The binder in this series covered a patch of short strands and neighbouring loops on an RcnB family protein from Pseudomonadota, where aliphatic and aromatic side chains lie among charged ones. All structures were models, and whether a change helped or hurt binding was predicted by computation, never checked by experiment.

Target sequence, possibly one domain of the protein: MGSYYAPYRNYNYRRLSIGVFLDSMFYGQRYWINDPWQYRLPEAYGPYRWVRYYDDALLVDTYTGEVVDVIYDFFW

Starting binder, a 115-residue nanobody: QVQLVESGGGLVQAGGSLRLSCAASGFTLSGRNMYWYRQAPGKEREWVAAIYSDGGRTEYADSVKGRFTISRDNAKNTVYLQMNSLKPEDTAVYYCYVFSLGPYWGQGTQVTVSA

The two are predicted to dock like this:
């Protein structure tokens, strides 16, 4: 994984909790974790996508922006 | 059908300990991330602890780090939260959570810590 670039200037990391809703800019295709099985991530179904957020992996409902799973410090 | 049932809550004096259990059915804990959350009256639900599928690595909210320990027993399909050095501010309903083909919350167990 390369460097992370937040979708907005002046955005600062904050630890995200299950149940928060993300702005759609945070789960655009450039943040998608491709080949999640290669990273041993649980399979995602339906509208859910594993995305990178700084060093965390988030499972996001792409219809609503809801974070439904979080692995903190997934990317060292 | 996925079901999570919390137990072990109760009334305890500050400085005391409780062990919460979360019994899972309808899926196996093995290979899943499991979480404890809590909700005090009038507050939003907040994350407390996680135990991840990858080697059982654990993470904790700063407010409980060093006092609480999450663990699991895959043979019993159960997750635990050992809570030590309890404070009145730990008073809340405690919920376990899993994502397994969808989000599932337990019904919660009340923890009340008196001064």
């Amino acid at each position: 994984m390369g460097s992370y670039y937040a979708p907005y200037r002046n955005y600062n990391y904050r630890r995200l909790s299950i149940g928060v809703f993300l702005d759609s800019m945070f789960y655009g295709q450039r943040y998608w974790i491709n080949d999640p099985w290669q990273y041993r991530l649980p399979e995602a179904y339906g509208p859910y996508r594993w995305v990178r957020y700084y060093d965390d992996a988030l499972l996001v409902d792409t219809y609503t922006g809801e974070v439904v799973d979080v692995i903190y410090d997934f990317f060292w | 059908q996925v079901q999570l049932v919390e137990s072990g809550g109760g009334l305890v004096q500050a400085g005391g300990s409780l062990r919460l259990s979360c019994a899972a059915s309808g899926f196996t804990l093995s290979g899943r991330n499991m979480y404890w959350y809590r909700q005090a009256p009038g507050k939003e639900r907040e994350w407390v602890a996680a135990i991840y599928s990858d080697g059982g690595r654990t993470e904790y909210a700063d407010s409980v780090k060093g006092r609480f320990t999450i663990s699991r027993d895959n043979a019993k399909n159960t997750v635990y939260l050992q809570m030590n050095s309890l404070k009145p501010e730990d008073t809340a309903v405690y919920y376990c959570y899993v994502f397994s083909l969808g989000p599932y919350w337990g019904q919660g167990t009340q923890v009340t810590v008196s001064a």

Residues are numbered sequentially along each chain, not by an antibody scheme. Each step altered the reference, meaning the best binder so far, and was compared with it.

## Step 1: Asn33→His and Pro103→Tyr

Asn33 lay in CDR1 and Pro103 in CDR3. The starting binder could not be placed reliably on the target, so their contacts were unknown. The pair gave a predicted loss and was dropped. The variant's placement was also uncertain, leaving no structural explanation.

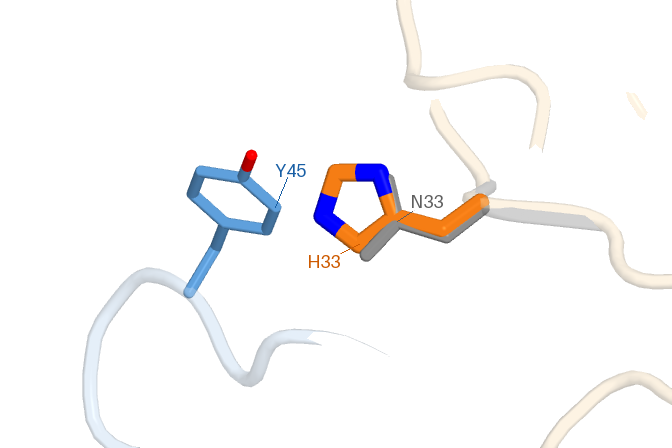
Asn33→His near target Tyr45, with the old binder laid onto the new pose, the old side chain gray, the new one orange and target residues blue. Each close-up shows one of several predicted models, with close polar atoms joined by dashes; the text counts only contacts that most of the models share.

## Step 2: Tyr35→Asn

This replacement exchanged a CDR1 aromatic ring, with no known partners, for a small amide. It scored below the reference and was not kept. Again there was no dependable pose to interpret.

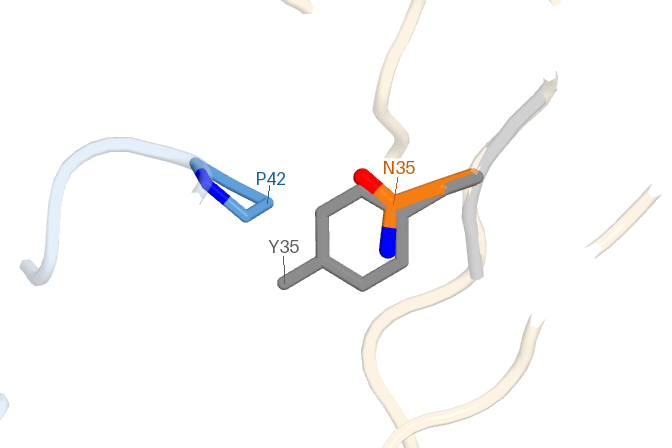
Tyr35→Asn near target Pro42, with the old binder laid onto the new pose.

## Step 3: Tyr52→Trp and Phe99→Asn

One ring grew in CDR2 and another was removed from CDR3, neither with established contacts. The variant was less likely to bind, by the model, and was discarded. Its position stayed unresolved, and neither replacement could be singled out.

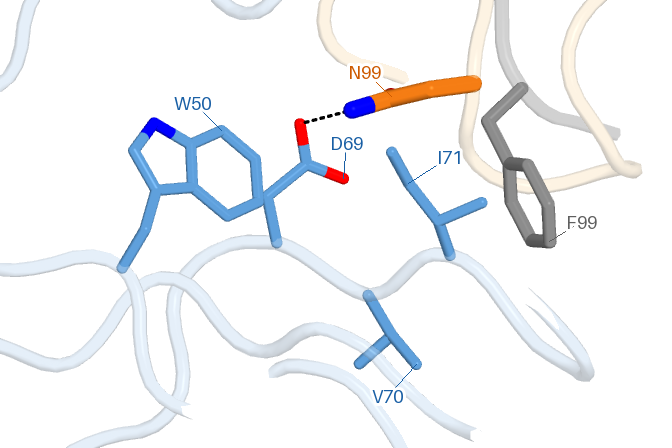
Phe99→Asn with target Trp50, Asp69, Val70 and Ile71, the old binder laid onto the new pose.

## Step 4: Tyr97→Ser

Tyr97 in CDR3, its partners also unknown, gave up its ring but kept a hydroxyl. This was predicted to be damaging, so tyrosine stayed. No trustworthy complex emerged to show why.

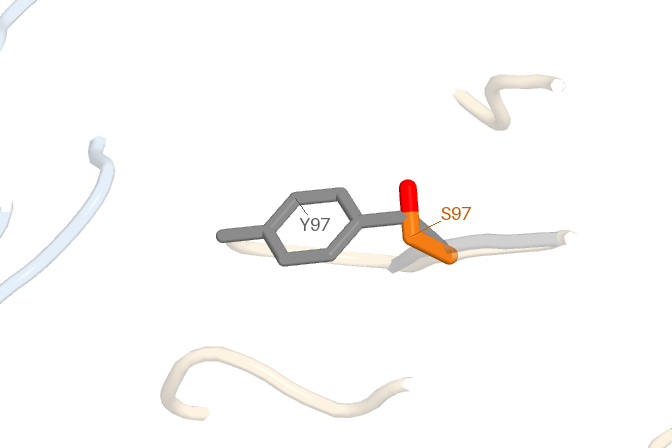
Tyr97→Ser, with the old binder laid onto the new pose and no target residue near enough to draw.

## Step 5: Gly56→Ser and Glu59→Asp

Both positions were in CDR2 of the still unplaced binder. The result was a predicted gain, and the variant became the reference.

The binder now had a credible pose. Its Asp59 formed a salt bridge with target Arg15, although it also lay near the like-charged target Asp73. Ser56 made no consistent contact. The shorter acid may have suited the spacing to Arg15, but serine could also have helped by restraining the loop.

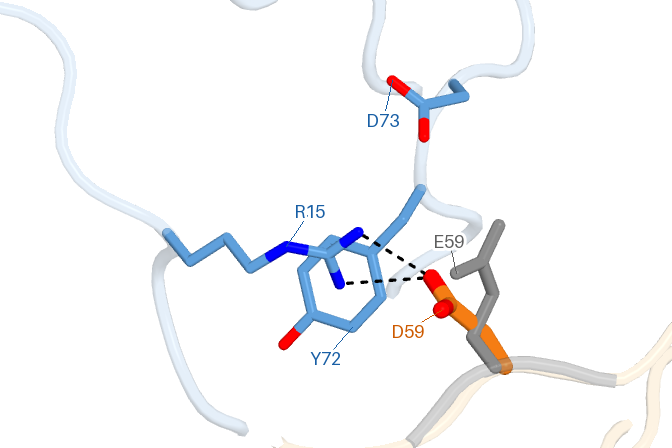
Glu59→Asp with target Arg15, Tyr72 and Asp73.

## Step 6: Phe99→Val

In the reference, Phe99 rested against target Tyr48, Leu59, Val68 and Asp69. Valine brought a large predicted loss and was rejected. The pose became unreliable, probably because a short, branched side chain could not span this mostly hydrophobic patch.

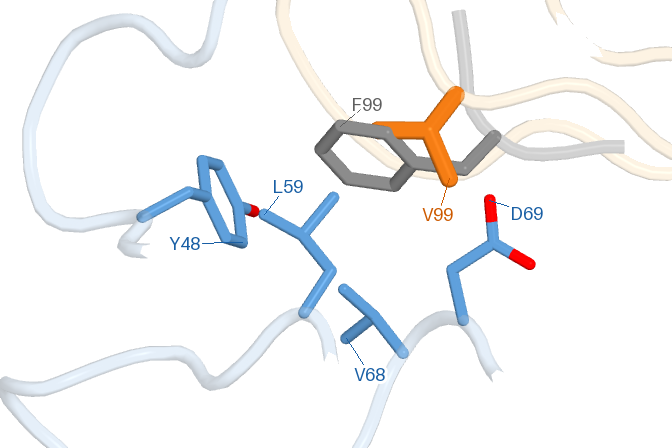
Phe99→Val with target Tyr48, Leu59, Val68 and Asp69.

## Step 7: Gly31→Tyr and Tyr97→Trp

Gly31 in CDR1 only grazed target Pro42. Tyr97 packed against target Ile18 and Val68 and hydrogen-bonded to the Val68 backbone. The variant scored below the reference and was set aside.

It docked differently, with Trp97 against target Leu41, Pro42 and Trp50 and Tyr31 finding no lasting partner. Tryptophan may have fitted the tyrosine's site poorly, though either replacement could have caused the shift.

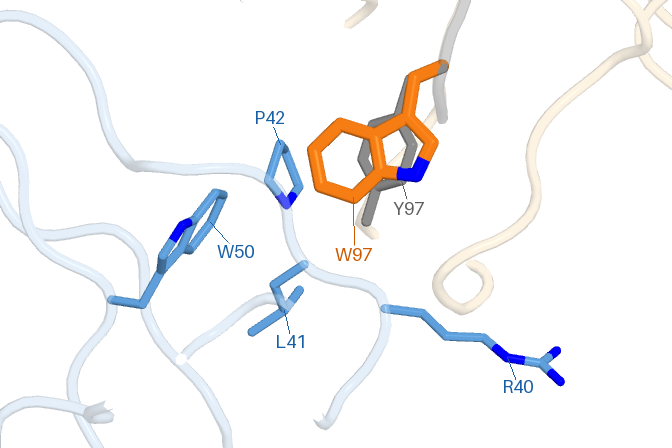
Tyr97→Trp with target Arg40, Leu41, Pro42 and Trp50, the old binder laid onto the new pose.

## Step 8: Asn33→Gly

Asn33 hydrogen-bonded to target Asp69 and lay against both that residue and Ile71. With glycine, the binder was far less likely to bind, by the model, and the reference stood. No clear pose remained, suggesting that the amide helped anchor CDR1 to the target's acid.

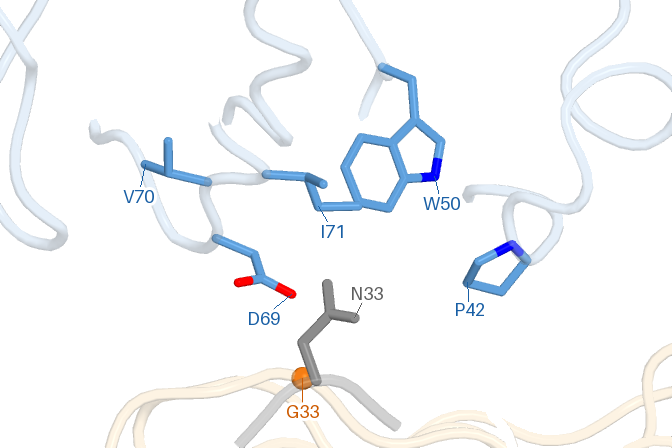
Asn33→Gly with target Pro42, Trp50, Asp69, Val70 and Ile71.

## Step 9: Tyr35→His

Tyr35 touched target Ile18, Asp69 and Val70, with hydrogen bonds to Asp69 and the Val70 backbone. Histidine was predicted to be advantageous and was carried forward.

His35 kept the packing on Ile18 and Val70 and the bond to Asp69, but not the backbone bond. Binder Tyr37, in the framework, went from packing against target Ser17 to hydrogen-bonding with it. A compact polar ring may have let the surfaces settle better while retaining packing that the asparagine of step 2 could not supply.

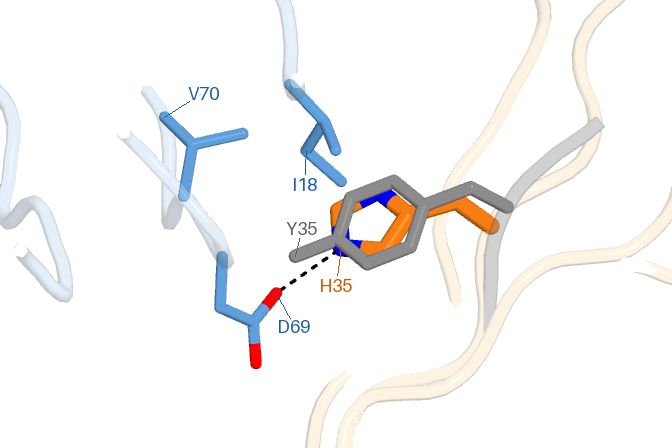
Tyr35→His with target Ile18, Asp69 and Val70.

## Step 10: Ser53→Lys

Ser53 in CDR2 hydrogen-bonded to the backbone of target Arg40 and sat against Pro42. Lysine scored far below the reference and was not adopted. The model no longer settled on a pose, perhaps because a long, charged side chain was awkward so close to the target loop.

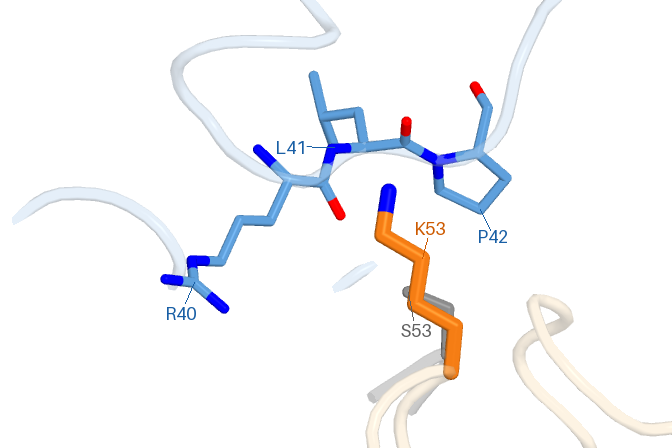
Ser53→Lys with target Arg40, Leu41 and Pro42, the variant laid onto the earlier pose.

## Step 11: His35→Arg and Arg57→Ser

His35 met target Ile18, Asp69 and Val70, while Arg57 in CDR2 hydrogen-bonded to the backbone of target Tyr72. A large predicted loss ruled out the pair, and the docking became uncertain. Arginine may have crowded position 35 despite the nearby acid, or serine may have been too short to reach Tyr72.

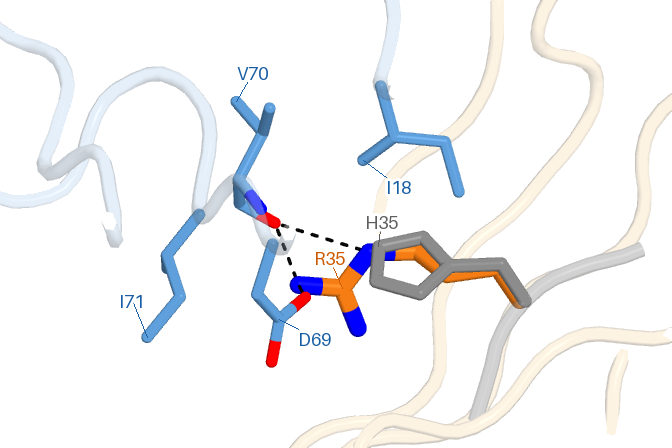
His35→Arg with target Ile18, Asp69, Val70 and Ile71.

## Step 12: Arg32→His and Ser53→Lys

Arg32 in CDR1 had no regular partner, and Ser53 still contacted target Arg40 and Pro42. The combination was predicted to be damaging, though less severely than lysine alone, and was dropped.

This time a pose held, with Lys53 against target Pro42 and hydrogen-bonded to the Leu41 backbone. Lysine could thus be accommodated, but apparently less well than serine. His32 made no stable contact, so its softening of the loss was unexplained.

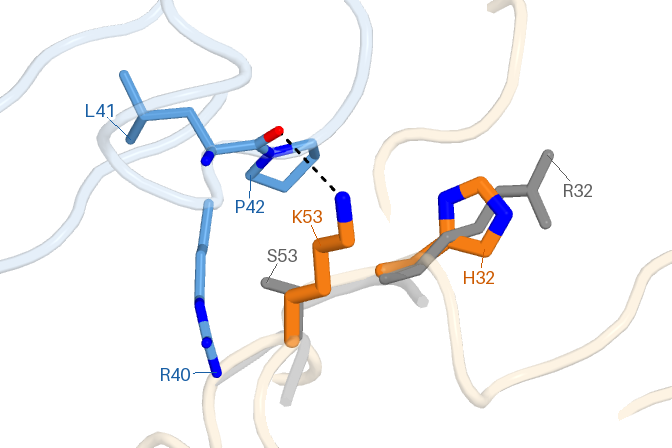
Ser53→Lys and Arg32→His with target Arg40, Leu41 and Pro42.

## Step 13: Tyr97→Met and Phe99→Leu

These CDR3 rings together covered target Ile18, Tyr48, Leu59, Val68 and Asp69. Their aliphatic substitutes scored far below the reference and were abandoned. The variant had no firm placement, suggesting that hydrophobicity alone could not replace a flat ring or the tyrosine's hydrogen bond.

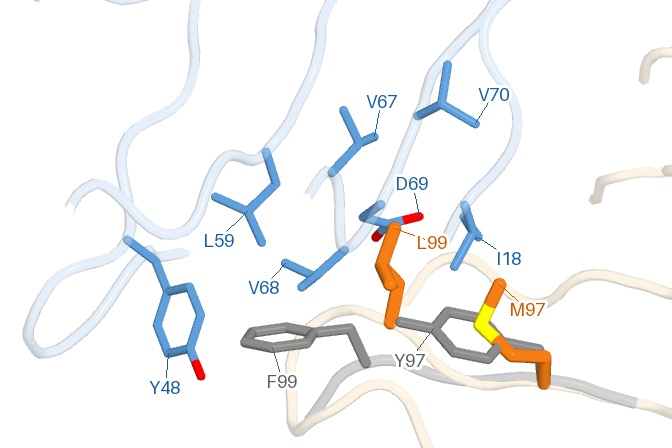
Tyr97→Met and Phe99→Leu with target Ile18, Tyr48, Leu59, Val68 and Asp69 among those drawn, the variant laid onto the earlier pose.

## Step 14: Asn33→Met and His35→Met

Both original residues hydrogen-bonded to target Asp69, amid Ile18, Val70 and Ile71. The double methionine was much less likely to bind, by the model, and was not retained. It lacked a convincing pose, plausibly because covering Asp69 without hydrogen-bond donors was costly.

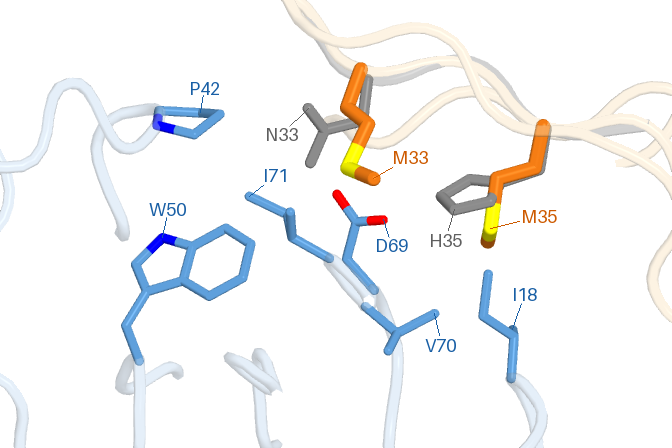
Asn33→Met and His35→Met with target Ile18, Asp69, Val70 and Ile71 among those drawn, the variant laid onto the earlier pose.

## Step 15: Arg57→Tyr and Tyr97→Arg

Arg57 and Tyr97 bonded to the target backbone at Tyr72 and Val68, respectively. Swapping their side chains was predicted to be severely damaging, and the reference was unchanged. The pose was lost. A charge beside target Ile18 and Val68 was one possible cause, and disruption of the Tyr72 bond another.

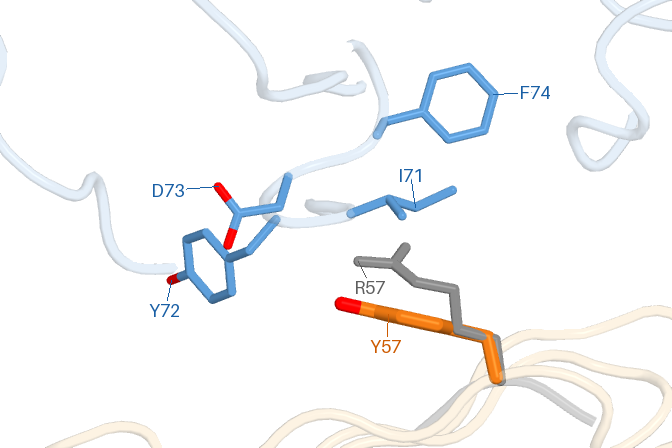
Arg57→Tyr with target Ile71, Tyr72, Asp73 and Phe74, the variant laid onto the earlier pose.

## Step 16: Gly55→Asp and Leu101→Gly

Gly55 in CDR2 had no persistent contact, and Leu101 in CDR3 only brushed target Tyr45. The pair yielded a predicted gain and became the reference.

Asp55 likewise found no steady partner, and Gly101 lightly touched target Tyr48. These contacts did not explain the gain, which may have come from the shape of either loop.

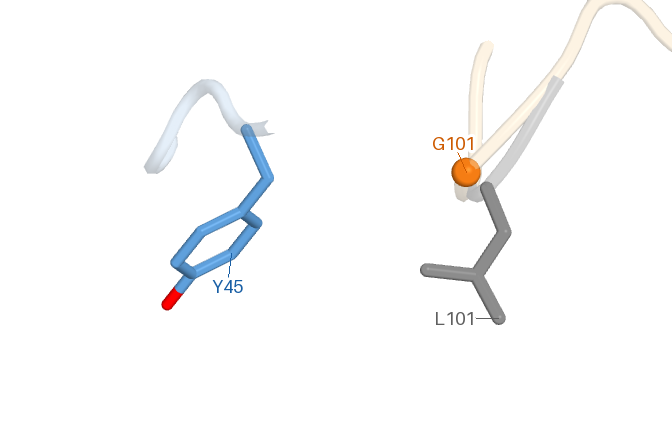
Leu101→Gly near target Tyr45.

## Step 17: Arg57→Val and Phe99→Tyr

Arg57 held the target's Tyr72 backbone, and Phe99 lay on its Tyr48, Leu59, Val68 and Asp69. The variant scored far below the reference and was rejected.

Tyr99 kept the same partners, whereas Val57 had no reliable contact and binder Ser53 lost its packing on target Pro42. This pointed toward a loosened CDR2, although a penalty from the added hydroxyl could not be excluded.

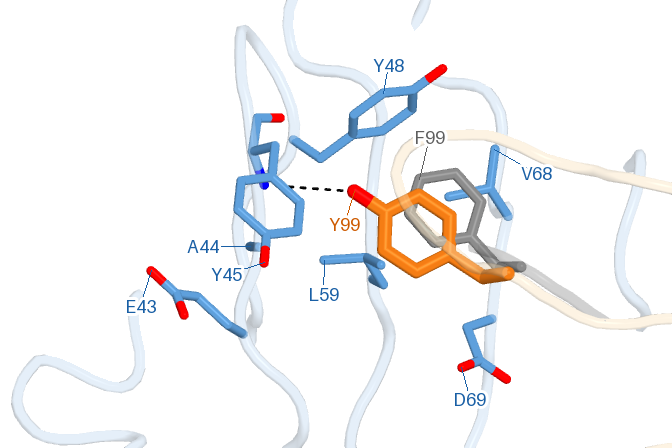
Phe99→Tyr with target Tyr48, Leu59, Val68 and Asp69 among the residues drawn.

## The final design and the target's preferences

The best design came from step 16 and carried Tyr35→His, Gly55→Asp, Gly56→Ser, Glu59→Asp and Leu101→Gly. It scored far above the start, with moderate confidence in its modelled interface.

Final sequence: QVQLVESGGGLVQAGGSLRLSCAASGFTLSGRNMHWYRQAPGKEREWVAAIYSDDSRTDYADSVKGRFTISRDNAKNTVYLQMNSLKPEDTAVYYCYVFSGGPYWGQGTQVTVSA

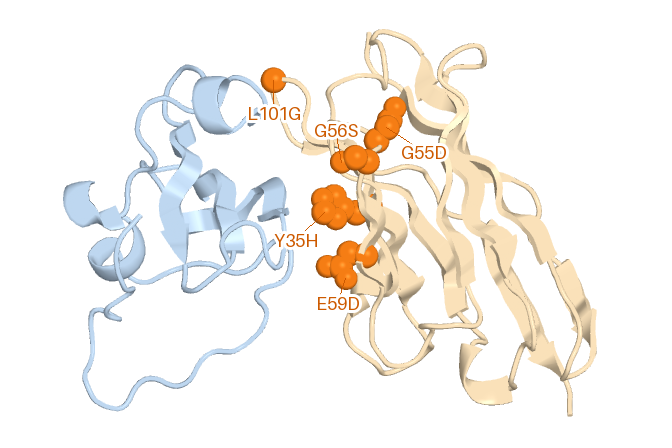
The final complex, with the target pale blue, the binder pale orange and side chains differing from the start as orange spheres.

The predictions favored a binder centred on the target strand from Val68 to Ile71. Target Asp69 was best met by compact hydrogen-bond donors, binder Asn33 and His35. The hydrophobic surface beside it suited aromatic rings: binder Tyr97 on Ile18 and Val68, and Phe99 on Tyr48, Leu59 and Val68.

Around this core, the models favored a small serine at binder position 53 against target Pro42, Arg57 reaching the target's Tyr72 backbone, and Asp59 facing target Arg15, though the last two were never changed alone. Binder Tyr37 met target Ser17 and Ile18, Trp47 lay on target Tyr72, and Tyr52 contacted target Ile71 and Tyr72.

The predictions argued against removing the donors to Asp69, giving up either CDR3 ring, or putting lysine at position 53. With less certainty, since these came only in pairs, they also disfavored tryptophan at 97, arginine at 35 and replacing Arg57.